Q: The target is the bacterial oxygen-insensitive NAD(P)H nitroreductase, also called dihydropteridine reductase.

Target sequence: MDLLQALRTRYATKAYDAARRIPEETVKQLLEALRYSPSSVNAQPWHFIVADDEAGKQRMAKATPDSGSLAYNRSKILQASHVVALCARDELPASYLEEVLNREEQDGRYVDQAAREGFATARAGYVQQHVDAGDVAHWNQKQVYLAQGFLLLSAGLLGVDATPIEGFLPEVFSEEFGLKEKGLTPLVLVSLGFHSDKDANAKAPKSRLTSEVLFSKA

Starting minibinder: GEEVDFEEARKELRELLDQVGVKSDILLDILIQDFENIPPATVHELLSKMKQDQKFFIMYLAQQQTQ

The predicted pose of the binder on its target:
């Protein structure tokens, strides 16, 4: 699909056709969009939980109970083909950074051991500055929202409807998936699927501020 | 239990929208469509709260603005 067409026509789907599933090859492409998202110092401070069946979606939907003001989000989870929870790491411990460094070495990022050690020291120092500033969690959460952008755009380009959902109970979600013990914070759920013909939000015009407001020339 | 009279719910939501200066048949359709997927007891609770607390209603509406 043309980029501008995808940008202009994708929207926050509110009603899904539960009978339609995303082809597995397309799901793989969407997950690759998350994996290939850029992050500050390549820290990749995220974890993604994928619900691809009724049981997984029911677990996520516990965080959108059928009572209270978030009940309207429950059907978006249960009727979607897939739901991805985008989580941020609370910290960046040395062991996690070592995993990143090892993968980078395997992929040929370092010409020799001295280069590997130099990059390891630089990244650890950059992370330490955020530790000292007390904003590691906030910094990591910025990276996760960048990954959400890659997912939403990729879905549009692949003809998959998507809905970002902040309206869920994060404490209930964290308990269900043991996220506190894993050092993870759930930030946003993304429902993925195909809109119902009855989705009223498909009829609403998209609105954005004008280019004169949003852009200035350097 | 207590079923929802969706014609009455629509009239009530239209009045609430008018009170906050919102004129949108699409938004009204969205709100009704959400209520059709919510248990009747929850719909009655939400409508009662929206009538009693205008701030709650405005915040509920704001959650519908994502495009």
């Amino acid at each position: 699909m043309d980029l501008l067409q995808a940008l202009r026509t994708r929207y926050a789907t509110k009603a899904y056709d539960a009978a339609r599933r995303i082809p597995e090859e397309t799901v793989k492409q969407l997950l690759e969009a998350l994996r290939y998202s850029p992050s500050s110092v390549n820290a990749q401070p995220w974890h993604f939980i994928v619900a691809d069946d009724e049981a997984g979606k029911q677990r996520m939907a516990k965080a959108t109970p059928d009572s209270g003001s978030l009940a309207y989000n429950r059907s978006k989870i249960l009727q979607a083909s897939h739901v991805v929870a985008l989580c941020a790491r609370d910290e960046l411990p040395a062991s996690y950074l070592e995993e990143v460094l090892n993968r980078e070495e395997q992929d040929g990022r370092y010409v020799d051991q001295a280069a590997r050690e130099g990059f390891a020291t630089a990244r650890a120092g950059y992370v330490q500055q955020h530790v000292d500033a007390g904003d590691v969690a906030h910094w990591n959460q910025k990276q996760v929202y960048l990954a959400q952008g890659f997912l939403l755009l990729s879905a549009g380009l692949l003809g998959v409807d998507a809905t970002p959902i902040e309206g869920f109970l994060p404490e209930v979600f964290s308990e269900e998936f043991g996220l506190k013990e894993k050092g993870l914070t759930p930030l946003v759920l993304v429902s993925l699927g195909f809109h119902s013909d009855k989705d009223a939000n498909a009829k609403a015009p998209k609105s954005r501020l004008t280019s004169e407001v949003l852009f200035s020339k350097a | 239990g207590e079923e929802v009279d969706f014609e009455e719910a629509r009239k009530e939501l239209r009045e609430l929208l008018d009170q906050v200066g919102v004129k949108s048949d699409i938004l009204l359709d969205i709100l009704i469509q959400d209520f059709e997927n919510i248990p009747p007891a929850t719909v009655h609770e939400l409508l009662s709260k929206m009538k009693q607390d205008q701030k709650f209603f405005i915040m509920y509406l704001a959650q519908q603005q994502t495009q």

All structures and outcomes here are computed, with nothing measured in a lab. What does Gln33Tyr, in the binder's second helix, do in the first round?

A: It is predicted to boost binding. Glutamine makes a hydrogen bond to the backbone of target Lys198. Tyrosine instead lies against Lys198 and Ala15 and hydrogen-bonds to Gln79, so a ring with a polar tip seems to suit this partly polar site. Elsewhere, binder Ile26 gains contact with target Ala200, while binder Ile30 and Leu46 lose some packing. Tyr33 is carried forward.

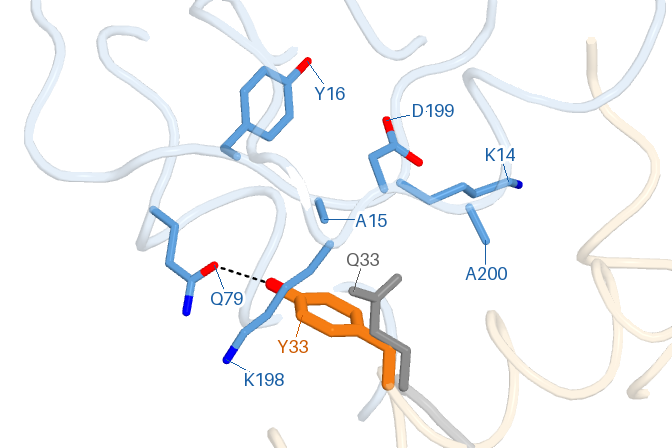
Gln33Tyr near target Ala15, Gln79 and Lys198, with the old side chain gray, the new one orange and the target's residues blue. Here and below, any dashes link polar atoms that lie close in one sampled model; the discussion ignores those that don't recur across predictions.

Q: What about Ile26Leu, earlier in that helix?

A: The modelled interaction gets much weaker than in the best design so far. Isoleucine nestles against target Ala200, Lys203 and Ala204, and leucine keeps only the alanines. The two side chains are equal in size but branch at different points, so the fit probably depends on shape.

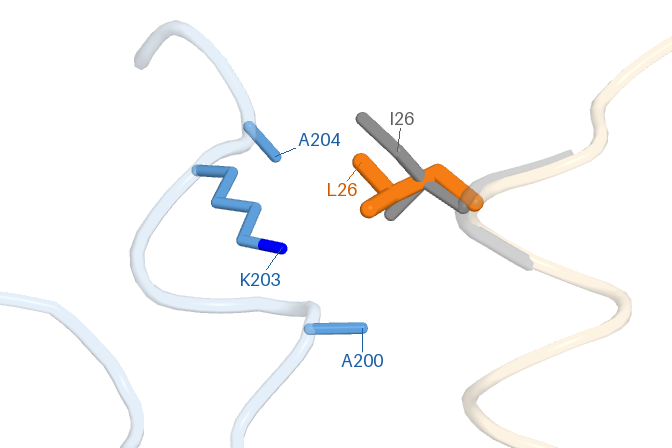
Ile26Leu beside target Ala200, Lys203 and Ala204.

Q: How does Gln63Met, in the fourth helix, compare?

A: Predicted binding is essentially unchanged. Methionine gives up glutamine's hydrogen bond to target Tyr72 but still rests against that residue. The bond may add little, or the more hydrophobic side chain may compensate. Gln63 stays.

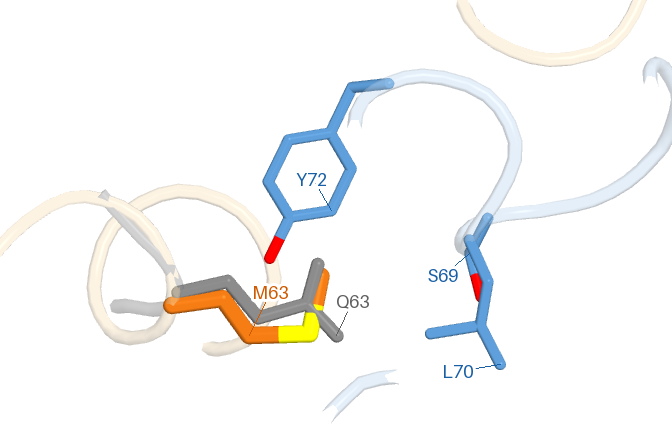
Gln63Met with target Ser69, Leu70 and Tyr72.

Q: And Gln67Val, at the binder's C-terminus?

A: Expected affinity stays about level. Glutamine touches target Ser207 and hydrogen-bonds to its backbone and to Arg208. Valine retains only a bond to Arg208, made through its own backbone. Polar side-chain contacts at an exposed chain end may be worth little because water competes for them. Gln67 remains.

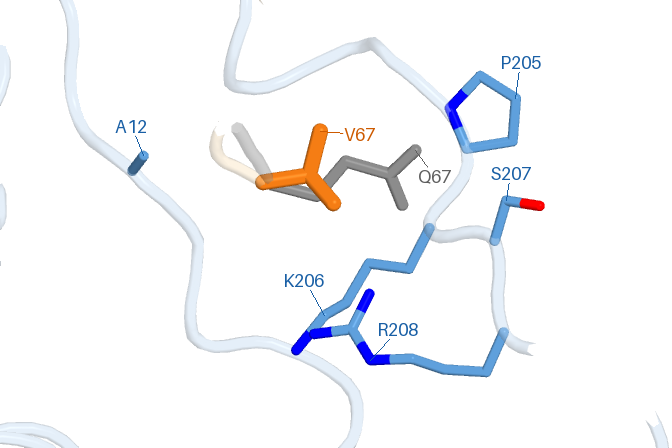
Gln67Val next to target Ser207 and Arg208.

Q: The next round is Tyr60Leu, in the fourth helix. What happens?

A: This variant is a poorer predicted binder. The tyrosine sits against target Ser69 and Tyr72, which the shorter leucine only grazes, suggesting that the ring's reach matters. Binder Ile26 also loses target Lys203. New contacts from binder Thr42 to target Asp66 and from binder Gln67 to target Lys206 do not make up the difference.

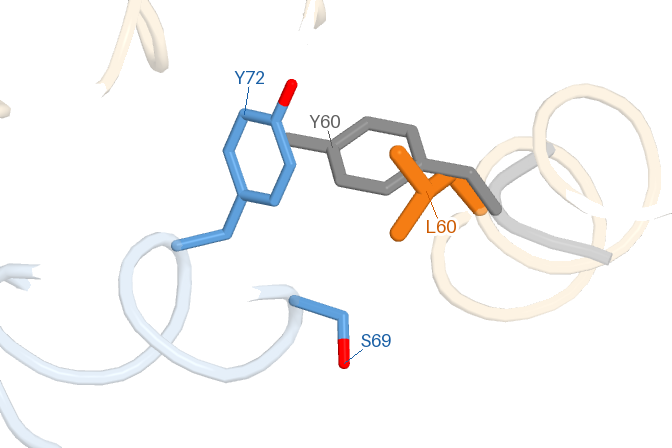
Tyr60Leu facing target Ser69 and Tyr72.

Q: What comes of Asp34Glu, in the second helix?

A: It makes no real difference to predicted binding. Both acidic side chains lean on target Tyr72, and binder Ile30 picks up contact with target Lys14. The site appears to tolerate extra length with the same charge. Asp34 is retained.

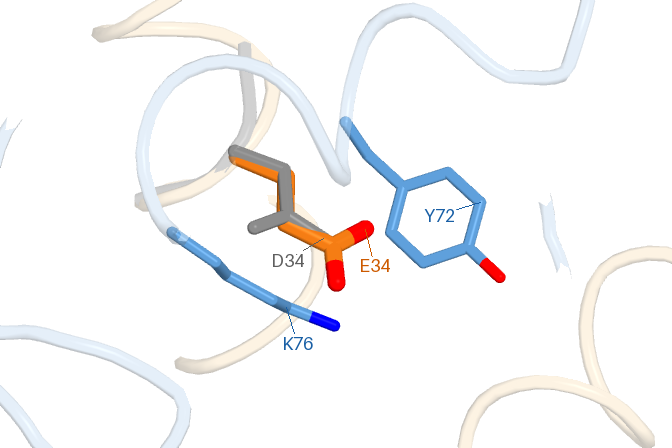
Asp34Glu near target Tyr72 and Lys76.

Q: How does Leu46Phe fare in the third helix?

A: It is expected to reduce affinity sharply. Leucine only brushes target Gly68 and Ser69. Phenylalanine makes fuller contact with both, but binder Phe56 loses its hold on Ser69. The added ring may crowd its neighbor off this target loop, so more contact at one position need not improve the whole interface.

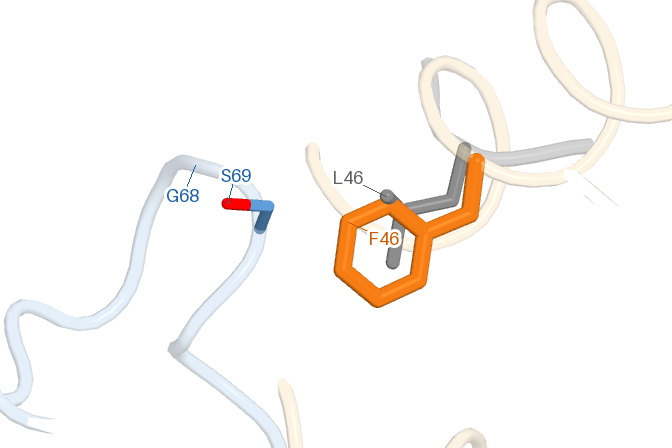
Leu46Phe alongside target Gly68 and Ser69.

Q: What does Asp29Asn do in the second helix?

A: It is predicted to diminish binding greatly, and the binder can no longer be placed reliably on the target. Aspartate has only a glancing contact with target Ala200, so the contacts do not explain this. Its negative charge might stabilize the binder or complement the target's nearby lysines, but that is conjecture.

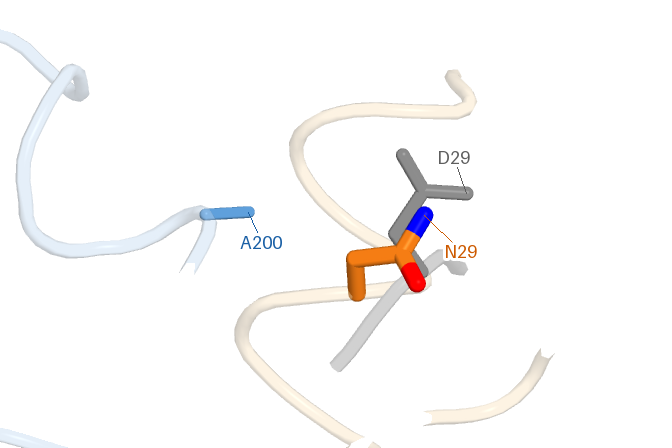
Asp29Asn close to target Ala200.

Q: And Tyr60Thr, back in the fourth helix?

A: The modelled interaction becomes far weaker, with no trustworthy bound arrangement. Threonine keeps a hydroxyl but is probably too short to replace the ring against target Ser69 and Tyr72. It is also less favorable in a helix than leucine, which may contribute to the larger loss.

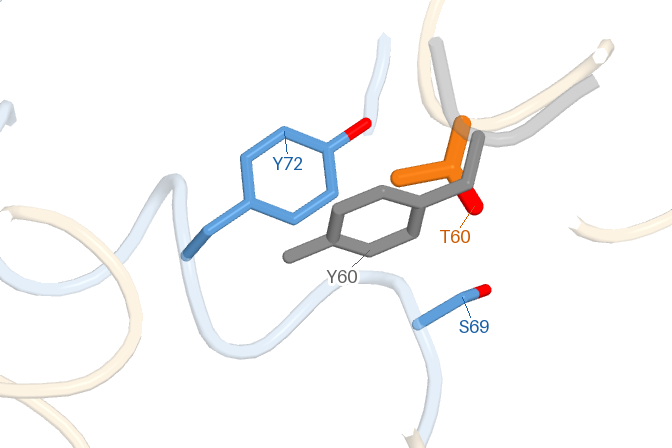
Tyr60Thr with target Ser69 and Tyr72.

Q: What is the result of Ile26Trp?

A: Expected affinity falls, though less steeply than with leucine. Of isoleucine's target partners, Ala200, Lys203 and Ala204, tryptophan keeps just Ala204. Both replacements lose Lys203, consistent with a site that fits isoleucine's shape, although the contacts do not show why leucine fares worse.

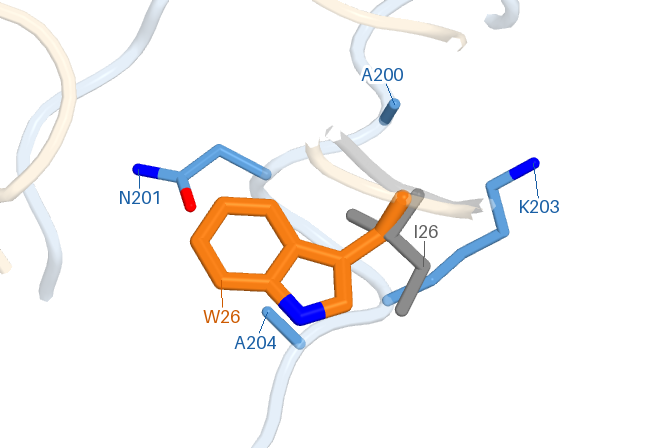
Ile26Trp by target Ala200, Lys203 and Ala204.

Q: How about Tyr60Trp?

A: It gives a poorer predicted binder than the best design so far. Tryptophan meets target Ser69 and Tyr72 just as tyrosine does, so the contacts alone do not account for the drop. Taken with leucine and threonine, it suggests a preference for tyrosine's particular size and shape, beyond simply having a ring.

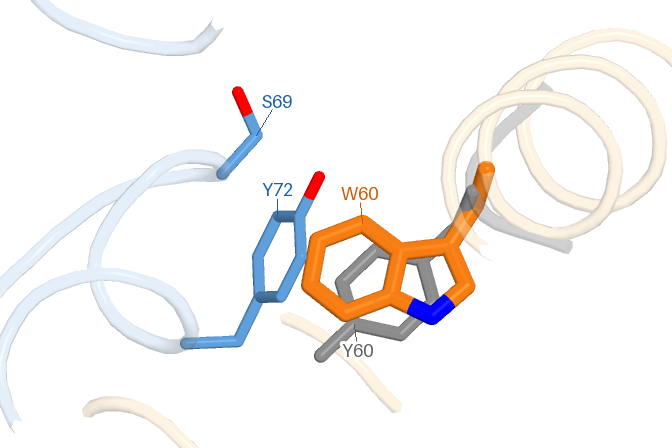
Tyr60Trp against target Ser69 and Tyr72.

Q: What follows from Ile30Ala, in the second helix?

A: The substitution is predicted to diminish binding. Isoleucine rests on target Asn201, whereas alanine merely skims Ala200. Binder Ile26, one turn away, also loses target Lys203. The isoleucines seem to form a joint hydrophobic surface that a methyl group cannot maintain.

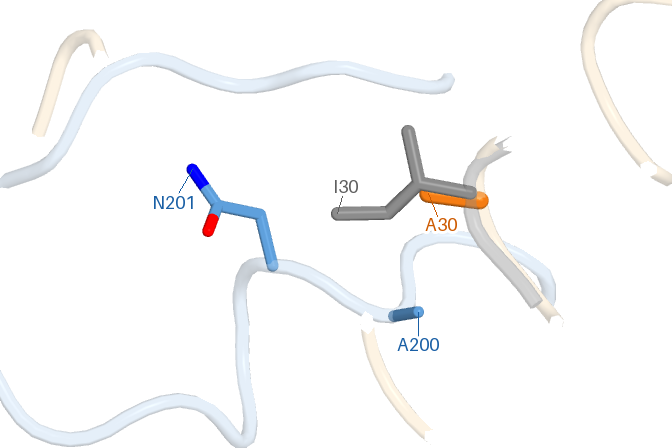
Ile30Ala near target Ala200 and Asn201.

Q: What does Gln64Val do, toward the end of the fourth helix?

A: The modelled interaction gets stronger. Valine keeps glutamine's contact with target Tyr72, and its backbone now hydrogen-bonds to target Lys14. Binder Gln63 adds a backbone bond to Tyr72, while binder Thr66 trades contact with target Ala12 for backbone and side-chain bonds to Lys14. Valine's side chain cannot make hydrogen bonds, so it probably helps by letting the binder's tail settle differently. Val64 joins Tyr33 in the best design so far.

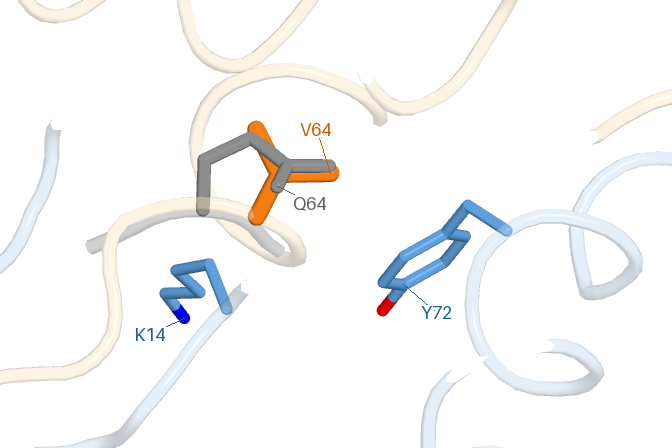
Gln64Val with target Lys14 and Tyr72.

Q: And Ile58Lys, in the same helix?

A: It is expected to enhance affinity. Neither isoleucine nor lysine makes lasting contact with the target, so any benefit is presumably indirect. Lysine may suit a solvent-facing position better or help stabilize the helix of this acidic binder. Lys58 is carried forward.

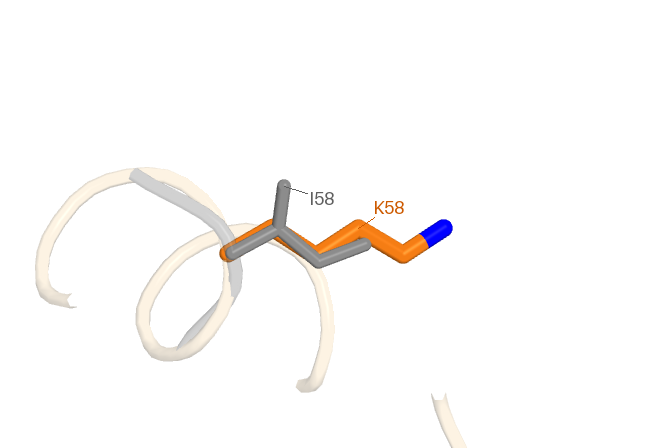
Ile58Lys, with no target residue close enough to be drawn.

Q: What happens with Ile38Phe, in the loop after the second helix?

A: Predicted binding weakens. Both side chains lie against target Ala71 and Tyr72, so no lost contact explains the result. The larger, flat ring may fit less comfortably than the compact isoleucine. Ile38 stays.

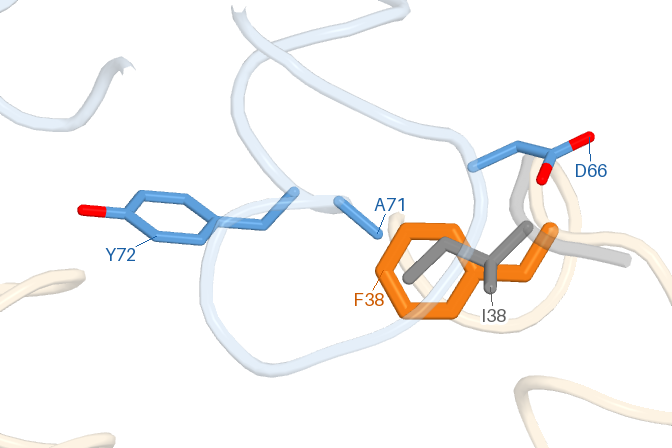
Ile38Phe beside target Ala71 and Tyr72.

Q: How does Phe56Gly, in the fourth helix, turn out?

A: It is a much poorer predicted binder, and its position on the target becomes uncertain. Glycine removes the ring that covers target Ser69. It also makes helices more flexible, so the loss could reflect damage to the binder's fold as well as to the interface.

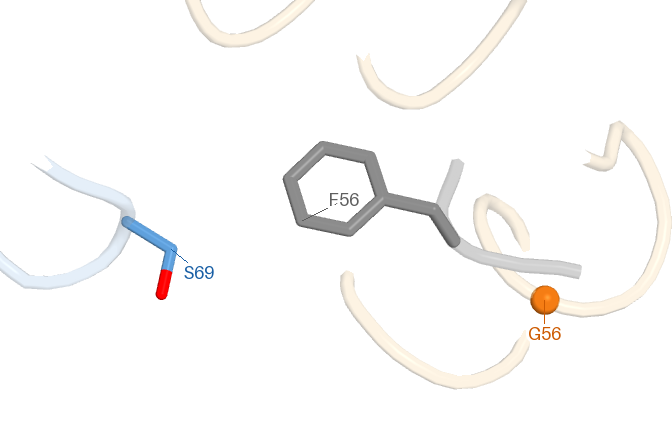
Phe56Gly near target Ser69, with the variant laid onto the earlier design's pose.

Q: Which design is best overall?

A: The one carrying Gln33Tyr/Ile58Lys/Gln64Val. It is a far better predicted binder than the starting design, and its interface is modelled with confidence.

Final sequence: GEEVDFEEARKELRELLDQVGVKSDILLDILIYDFENIPPATVHELLSKMKQDQKFFKMYLAQVQTQ

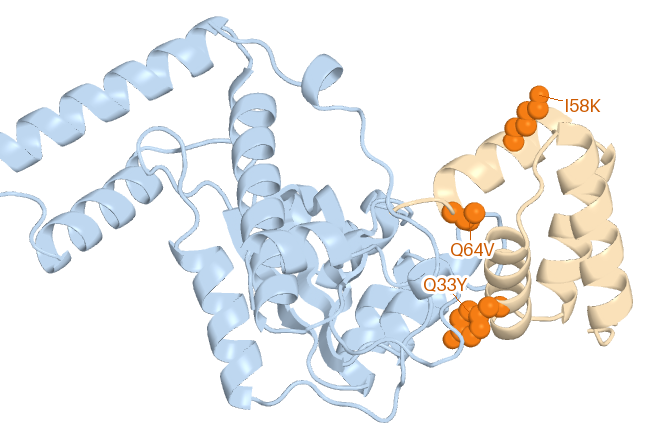
The whole final complex, with the target pale blue, the binder pale orange and the side chains that differ from the start as orange spheres.

Q: What does this target want from a binder?

A: The predictions favor closely fitted side chains on two target patches. Around target Ser69, Ala71 and Tyr72, they favor the binder's aromatic Phe56 and Tyr60 and its compact, hydrophobic Ile38. Along the target stretch from Ala200 to Ala204, they favor isoleucine at binder positions 26 and 30. Between the patches, binder Tyr33 supplies a ring for target Ala15 and Lys198 and a hydroxyl for Gln79, while binder Val64 accompanies a tail hydrogen-bonded to target Lys14.

Binder Asp34 forms a salt bridge with target Lys76 in the final model, and glutamate is tolerated in its earlier round. Binder positions 63 and 67 also accept the nonpolar replacements tried. Away from close contact, the predictions prefer aspartate over asparagine at binder position 29 and lysine over isoleucine at 58.

In the binder, they argue against shrinking residues 30, 56 or 60, putting bulkier rings at 26, 38, 46 or 60, and assuming that a swap as mild as Ile26Leu or Asp29Asn is harmless.